Designing a minibinder for an RNA-binding protein from Bacilli

The target, an RNA-binding protein from Bacilli: MIETYWKDFCQKNNLDLPIPEAWMFGDGTKEMGDELSALVLEGKKTATCSAHRLYEVRNEAIPKKGQYDIILNGDNEPVAIIQIESLELIKMDEVTPEFAAKEGEGDLSYDYWYRVHEEFFTNEFASLNLSFSTDEMLVCEIFQVIYQ

The starting minibinder, of 71 residues: NKRAARRMYPYFKNKLPEYEKTDPETAERIRRFLSSDPSSDEGVEAFEELARLLRERGYPSASMKVPYEPD

Computed backbone of the complex, before any changes:
């Protein structure tokens, strides 16, 4: 299903590219995965962020501008291909309300974004025996849907 | 999802005392999750029930990238 979805995209666009990572936004539940993938398809979620330091800790490659990703719904079905339009390293305390709104979460406010992300990153770092502070660098991605 | 459950286990362990003071029902659901193996099917189910309760009570939830885990 995921492989066929990617091959259909490549055929329609005269591309011959290796299959990219497939993943869903959310908290790991079906309900949130369905909700956030719908926001992506509607154009209401066009950004995501992650903690820069954890890429090194986990020995993972940092995403790159122009990279493709396959977005799954809460049933792990492919529903979109996105492409990273821009990627910037920004301290969490320097993230703008405009970027926070593009993440498409909650009431779209900066205050909601800040509260949930500070709590999330603090927990994520603690699970790796690290301490998070709000001067940590975030990998801030803006993306566009290029295939449905 | 096992990856999300594993990532959130230490978070809820640290937050349990706060919920015990402010929301005993949520605290009970957290204890149920913490008493499970987050990598097991039972632990994932407990995590998902906890996440649903948190959403029902209006607690905020951050989004993350949850990699595909085939069966």
């Amino acid at each position: 299903m995921i492989e066929t979805y990617w091959k259909d995209f490549c055929q329609k666009n005269n591309l011959d590219l290796p299959i990219p990572e497939a993943w869903m936004f959310g908290d790991g539940t079906k309900e949130m995965g369905d909700e956030l993938s719908a926001l992506v398809l509607e154009g209401k979620k066009t950004a995501t962020c992650s903690a820069h330091r954890l890429y090194e800790v986990r020995n993972e490659a940092i995403p790159k501008k122009g990279q493709y990703d396959i977005i799954l719904n809460g049933d792990n079905e492919p529903v979109a291909i996105i492409q990273i339009e821009s990627l910037e390293l920004i301290k969490m305390d320097e993230v703008t309300p405009e970027f926070a709104a593009k993440e498409g979460e909650g009431d779209l406010s900066y205050d909601y974004w800040y509260r949930v992300h500070e709590e999330f990153f603090t927990n994520e770092f603690a699970s790796l025996n690290l301490s998070f502070s709000t001067d940590e660098m975030l990998v801030c991605e803006i993306f566009q849907v290029i295939y449905q | 999802n096992k990856r999300a459950a594993r990532r959130m286990y230490p978070y809820f362990k640290n937050k349990l005392p706060e919920y015990e003071k402010t929301d005993p029902e949520t605290a009970e659901r957290i204890r149920r999750f913490l008493s499970s193996d987050p990598s097991s099917d039972e632990g994932v189910e407990a995590f998902e029930e906890l996440a649903r309760l948190l959403r029902e009570r209006g607690y905020p939830s951050a989004s993350m990238k949850v990699p595909y885990e085939p069966d």

The site on the target centred on a strand running from A22 to G26 and the loop that followed it, D27 to T29. Nearby, one helix presented E31, M32 and E35, and another presented the nonpolar V116 and F120 among the polar E119, N123 and E124.

None of these binders was made or assayed, and all structures and binding effects are computed predictions. Each variant was built on the template, meaning the best design up to that point. The first template was the starting design, which could not be placed reliably on the target.

1. S63P/M64I altered a loop residue and the adjoining position in the binder's strand, neither with known contacts. Predicted binding was essentially unchanged, and the template stayed. The variant also lacked a dependable placement.

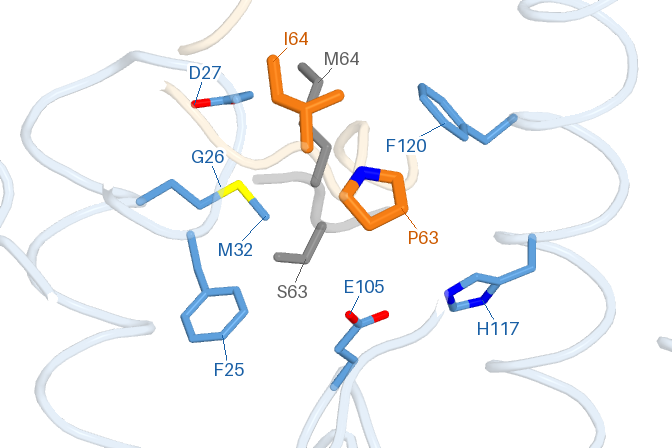
S63P/M64I, with old side chains in gray, new ones in orange and target residues, including G26, E105 and F120, in blue. The close-ups each come from a single predicted structure, whose polar contacts are dashed; the description keeps to bonds found in a majority of the models.

2. E48D/A51S shortened an acidic side chain and added a hydroxyl in the binder's third helix, whose contacts were undefined. The pair was predicted to weaken binding and was discarded. No reliable complex emerged to explain this, although both new residues generally favor helices less than those they replaced.

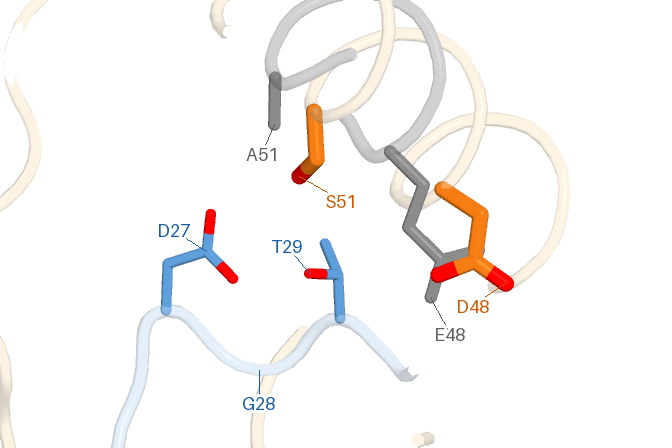
E48D/A51S with target residues D27, G28 and T29.

3. R7Y/K65I removed positive charges from the binder's first helix and strand, again at positions without known partners. The prediction was for weaker binding, so neither substitution was kept. The binding mode remained uncertain, and the two effects could not be separated.

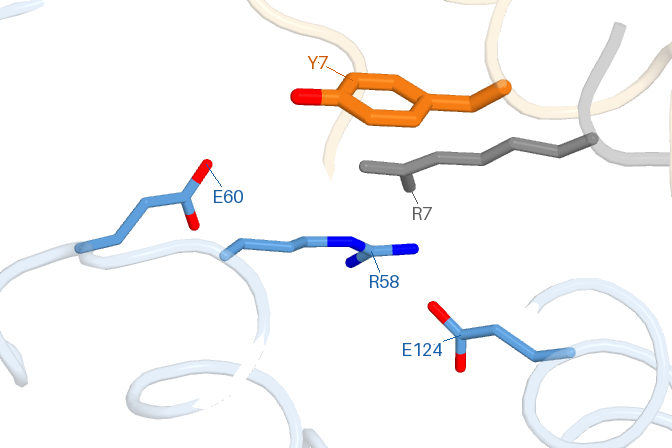
R7Y with target residues R58, E60 and E124.

4. M64Q put a polar amide in place of the strand methionine, whose contacts were unknown. Predicted binding hardly moved, and the template was retained. Q64 formed a backbone-to-backbone hydrogen bond with target G26, an interaction that does not require a particular side chain.

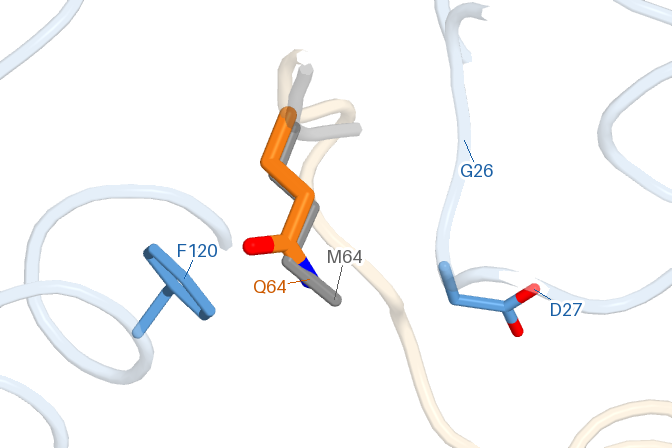
M64Q with target residues G26, D27 and F120.

5. M64F placed an aromatic ring at the same position. It made no appreciable difference to predicted binding and was not carried forward. F64 made the backbone bond to target G26 and also rested against target D27 and F120, but this packing apparently offered little net benefit.

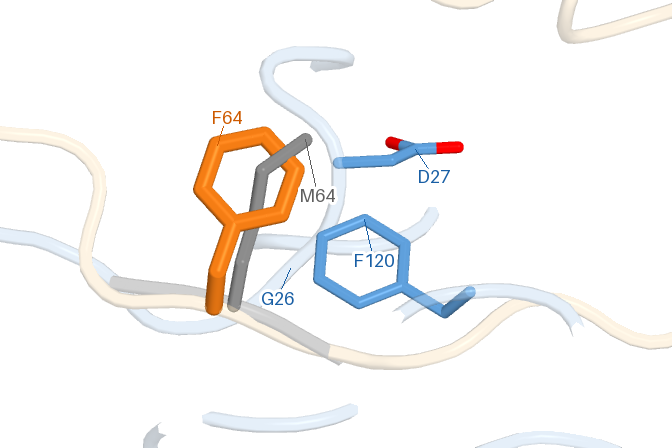
M64F with target residues G26, D27 and F120.

6. N14H/P67R changed the binder's first helix and strand, where neither original residue had defined contacts. This variant was predicted to strengthen binding and became the template. H14 hydrogen-bonded to target N123 and lay against it and A126, while R67 formed a salt bridge with target E21 and leaned on W23. Removing proline may also have made the strand more regular, but either substitution could have supplied the gain.

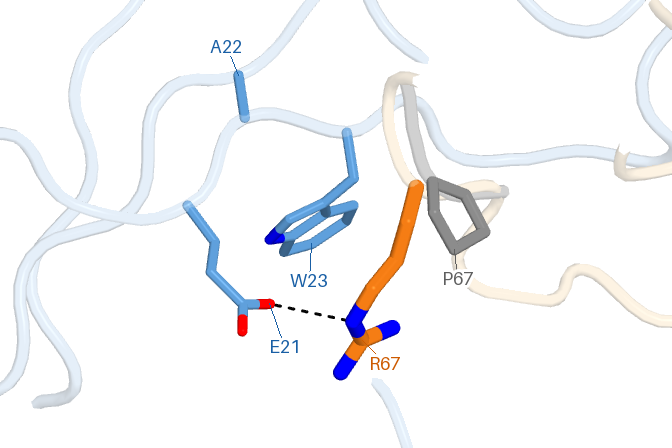
P67R with target residues E21, A22 and W23.

7. K15H/R55I replaced two basic helix residues. K15 had formed a salt bridge with target E119 and touched N123, and R55 had paired with target E35. Binding was predicted to weaken greatly, and the variant was dropped. It could no longer be placed with confidence, possibly because it had lost attraction to the acidic surface, though neither position was examined alone.

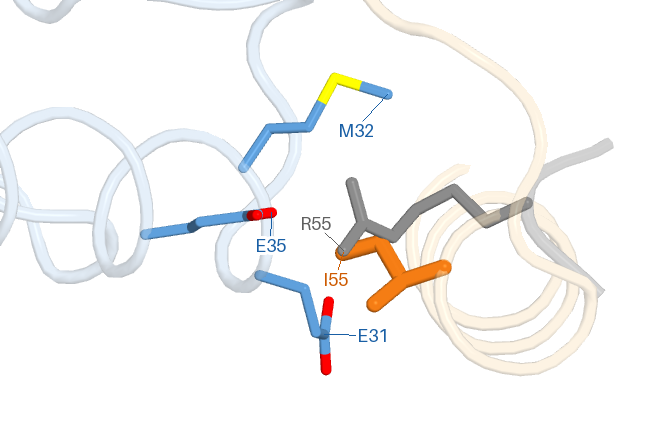
R55I with target residues E31, M32 and E35.

8. Y11W enlarged a ring in the first helix that had lain against target F120, N123 and E124. The substitution was predicted to weaken binding, so tyrosine stayed. W11 still met target N123 and E124 but lost F120, while binder R55 and A62 gained contact with target M32 and H117, respectively. The bulkier indole probably fitted this helical surface less well.

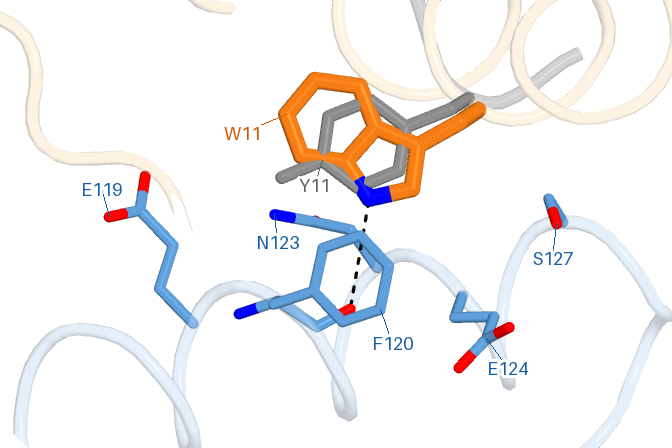
Y11W with target residues including F120, N123 and E124.

9. R3S shortened a first-helix residue that had only grazed target E60. It was predicted to strengthen binding substantially and was carried forward. S3 had no persistent partner, but binder R7 now lay against target R58, and binder Y68 stopped packing against target A22. Removing a long, charged neighbor may have let R7 settle differently, although the contacts did not explain so large a gain.

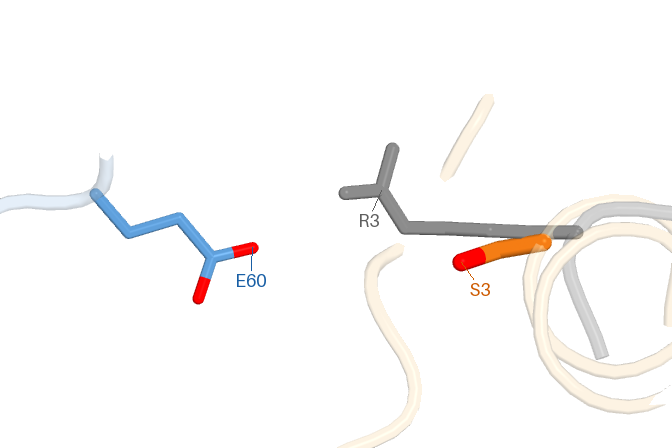
R3S with target residue E60.

10. P60S replaced a loop proline that had rested on target V116. Weaker binding was predicted, and proline was retained. Serine still reached target V116, but the adjacent binder S61 lost contact with target M32. This suggested that the rigid ring had helped to shape the loop.

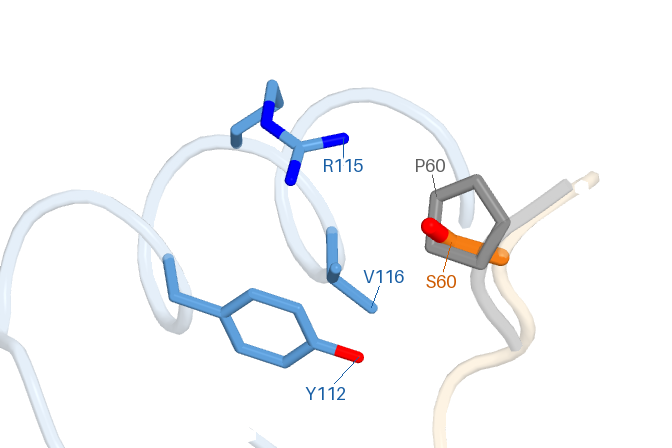
P60S with target residues Y112, R115 and V116.

11. K65L altered a strand lysine that had packed against target W23 and formed a salt bridge with target E141. Predicted binding weakened sharply, and the template stood. The variant had no reliable placement. Lysine offers both a hydrocarbon stem for an aromatic ring and a charged tip for a carboxylate, so leucine probably met only part of the need, as isoleucine may have in variant 3.

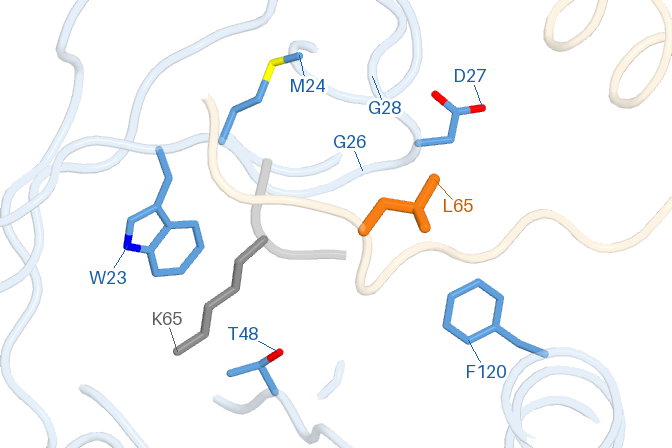
K65L laid onto the template's pose, with target residues including W23, M24 and T48.

12. H14Y/K15P changed neighbors in the first helix. H14 had hydrogen-bonded to target N123 and touched A126 and S127, while K15 had contacted target E119 and N123. The pair was predicted to weaken binding severely and was rejected. No trustworthy complex remained. Proline may have disrupted the helix, but loss of the histidine could also have contributed.

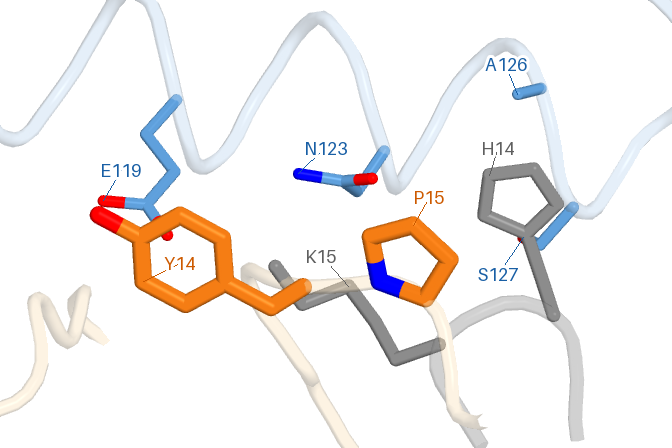
H14Y/K15P laid onto the template's pose, with target residues E119, N123, A126 and S127.

13. N1Q lengthened the binder's first residue, which had touched target G28. Predicted binding stayed about level, and the substitution was not adopted. Q1 packed against target M24 and G28 and hydrogen-bonded to target N76 and the backbone of G74. The cost of ordering a flexible chain end may have offset these additions.

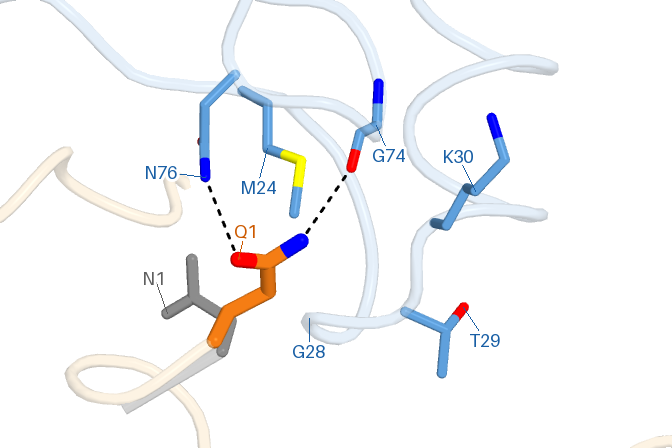
N1Q with target residues including M24, G28, G74 and N76.

14. D41P/A62P introduced prolines in the third helix, where D41 had no lasting target contact, and in the loop, where A62 had touched target F120. Stronger binding was predicted, and both entered the template. P41 stayed off the interface, P62 packed against target V116 as well as F120, and binder R55 gained contact with target M32. The P62 ring plausibly covered the nonpolar patch while stiffening the loop, although a contribution from P41 could not be excluded.

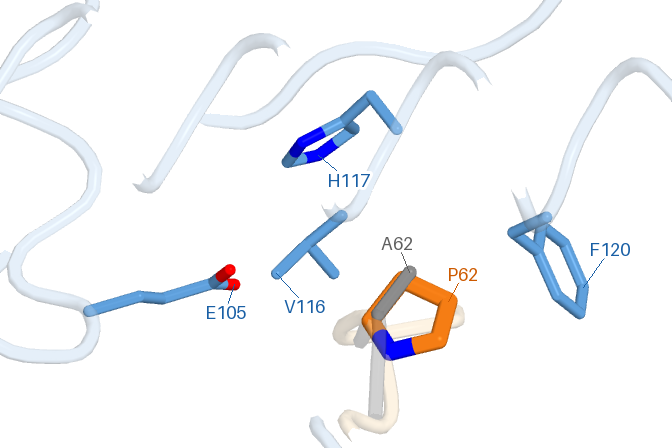
A62P with target residues E105, V116, H117 and F120.

15. R7K/E48F altered the first and third helices. R7 had formed a salt bridge with target E124 while lying against the like-charged R58, and E48 had brushed target G28 and T29. The variant was predicted to weaken binding markedly and was set aside. K7 remained beside target R58 without the salt bridge, F48 packed against target G28, and binder N1 lost its contact there. Uncompensated repulsion, crowding by the ring, or both may have been responsible.

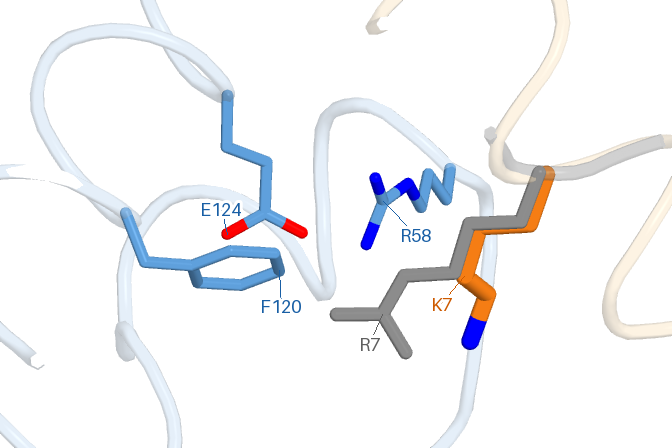
R7K with target residues R58, F120 and E124.

16. P62E/Y68M changed residues flanking the binder's strand. P62 had covered target V116 and F120, while Y68 had packed against target I2, L72 and N76 and shared a backbone hydrogen bond with A22. Much weaker binding was predicted, so the template was kept. E62 held only target F120, M68 held only target I2 and L72, and binder R55 lost target M32. A carboxylate probably suited the nonpolar patch poorly, and flexible methionine may have anchored the strand's end less well, but their shares were unknown.

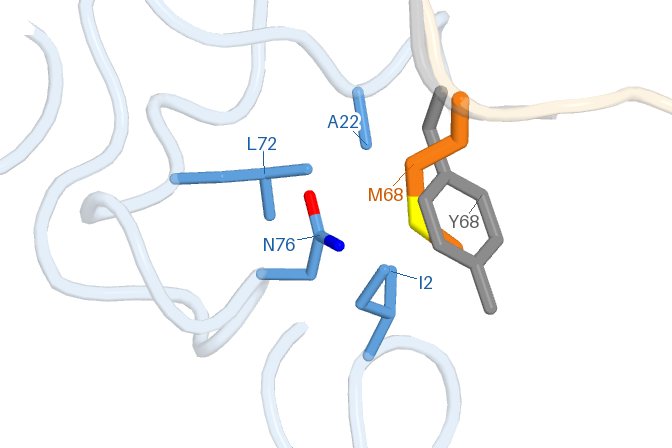
Y68M with target residues I2, A22, L72 and N76.

17. I30A/M64R changed a second-helix residue with no stable target contact and the strand methionine, which had bonded to the backbone of target G26 and touched D27 and F120. The pair was predicted to strengthen binding and was adopted. A30 remained off the interface, and R64 kept the methionine's contacts. Binder R7 switched its salt bridge from target E124 to E60, while binder F47 and P60 gained contact with target G28 and E119, respectively. Target E119 lost its salt bridge with binder K15 but also its closeness to the like-charged binder E18. Added positive charge may have suited the acidic site, although neither substitution was isolated.

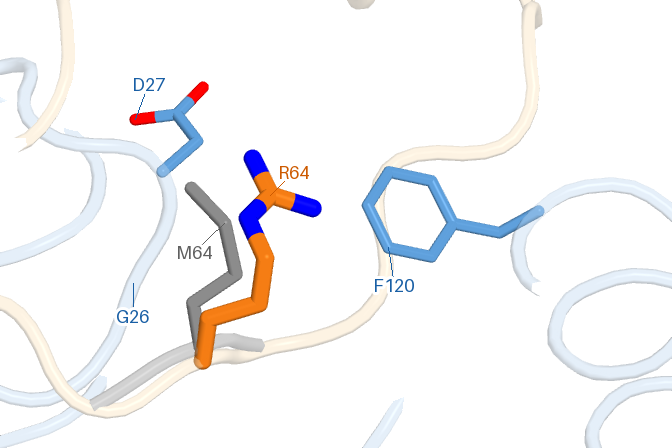
M64R with target residues G26, D27 and F120.

Variant 17 was the best design overall. It carried R3S/N14H/I30A/D41P/A62P/M64R/P67R, had a confidently modelled interface and was predicted to bind far more strongly than the starting design.

Its sequence: NKSAARRMYPYFKHKLPEYEKTDPETAERARRFLSSDPSSPEGVEAFEELARLLRERGYPSPSRKVRYEPD

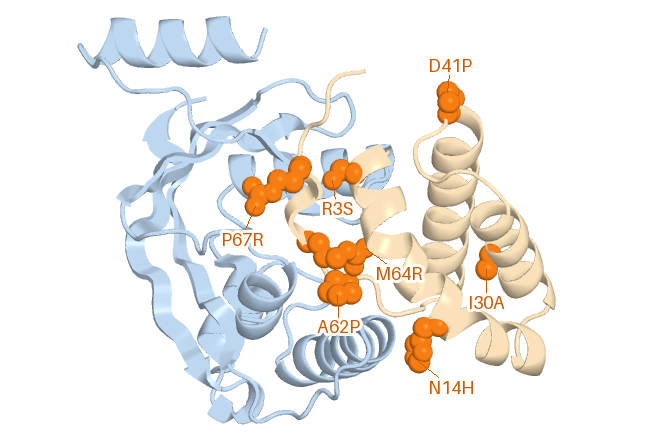
The final complex, with the target in pale blue, the binder in pale orange and side chains that differ from the start as orange spheres.

The predictions favored a binder that paired its backbone with the target's strand, joining binder positions 64, 66 and 68 to target G26, M24 and A22. Position 64 tolerated varied side chains, whereas position 65 favored lysine against target W23 and E141. Tyrosine at 68 covered target I2, L72 and N76. Binder R67 had no contact in the final complex, so its earlier salt bridge appeared dispensable.

Against the target helix bearing V116, F120 and N123, the favored design presented prolines at 60 and 62, tyrosine at 11 and a hydrogen-bonding histidine at 14. Binder arginines at 7, 52 and 55 met target E60, E31 and E35, yet positive charge did not help everywhere, since serine was much preferred at 3. The predictions argued against leucine at 65, tryptophan at 11 and serine at 60. Less certainly, because the evidence came from paired substitutions, they also discouraged proline at 15, an acid at 62, a bulky ring at 48 and removal of the arginines at 7 and 55.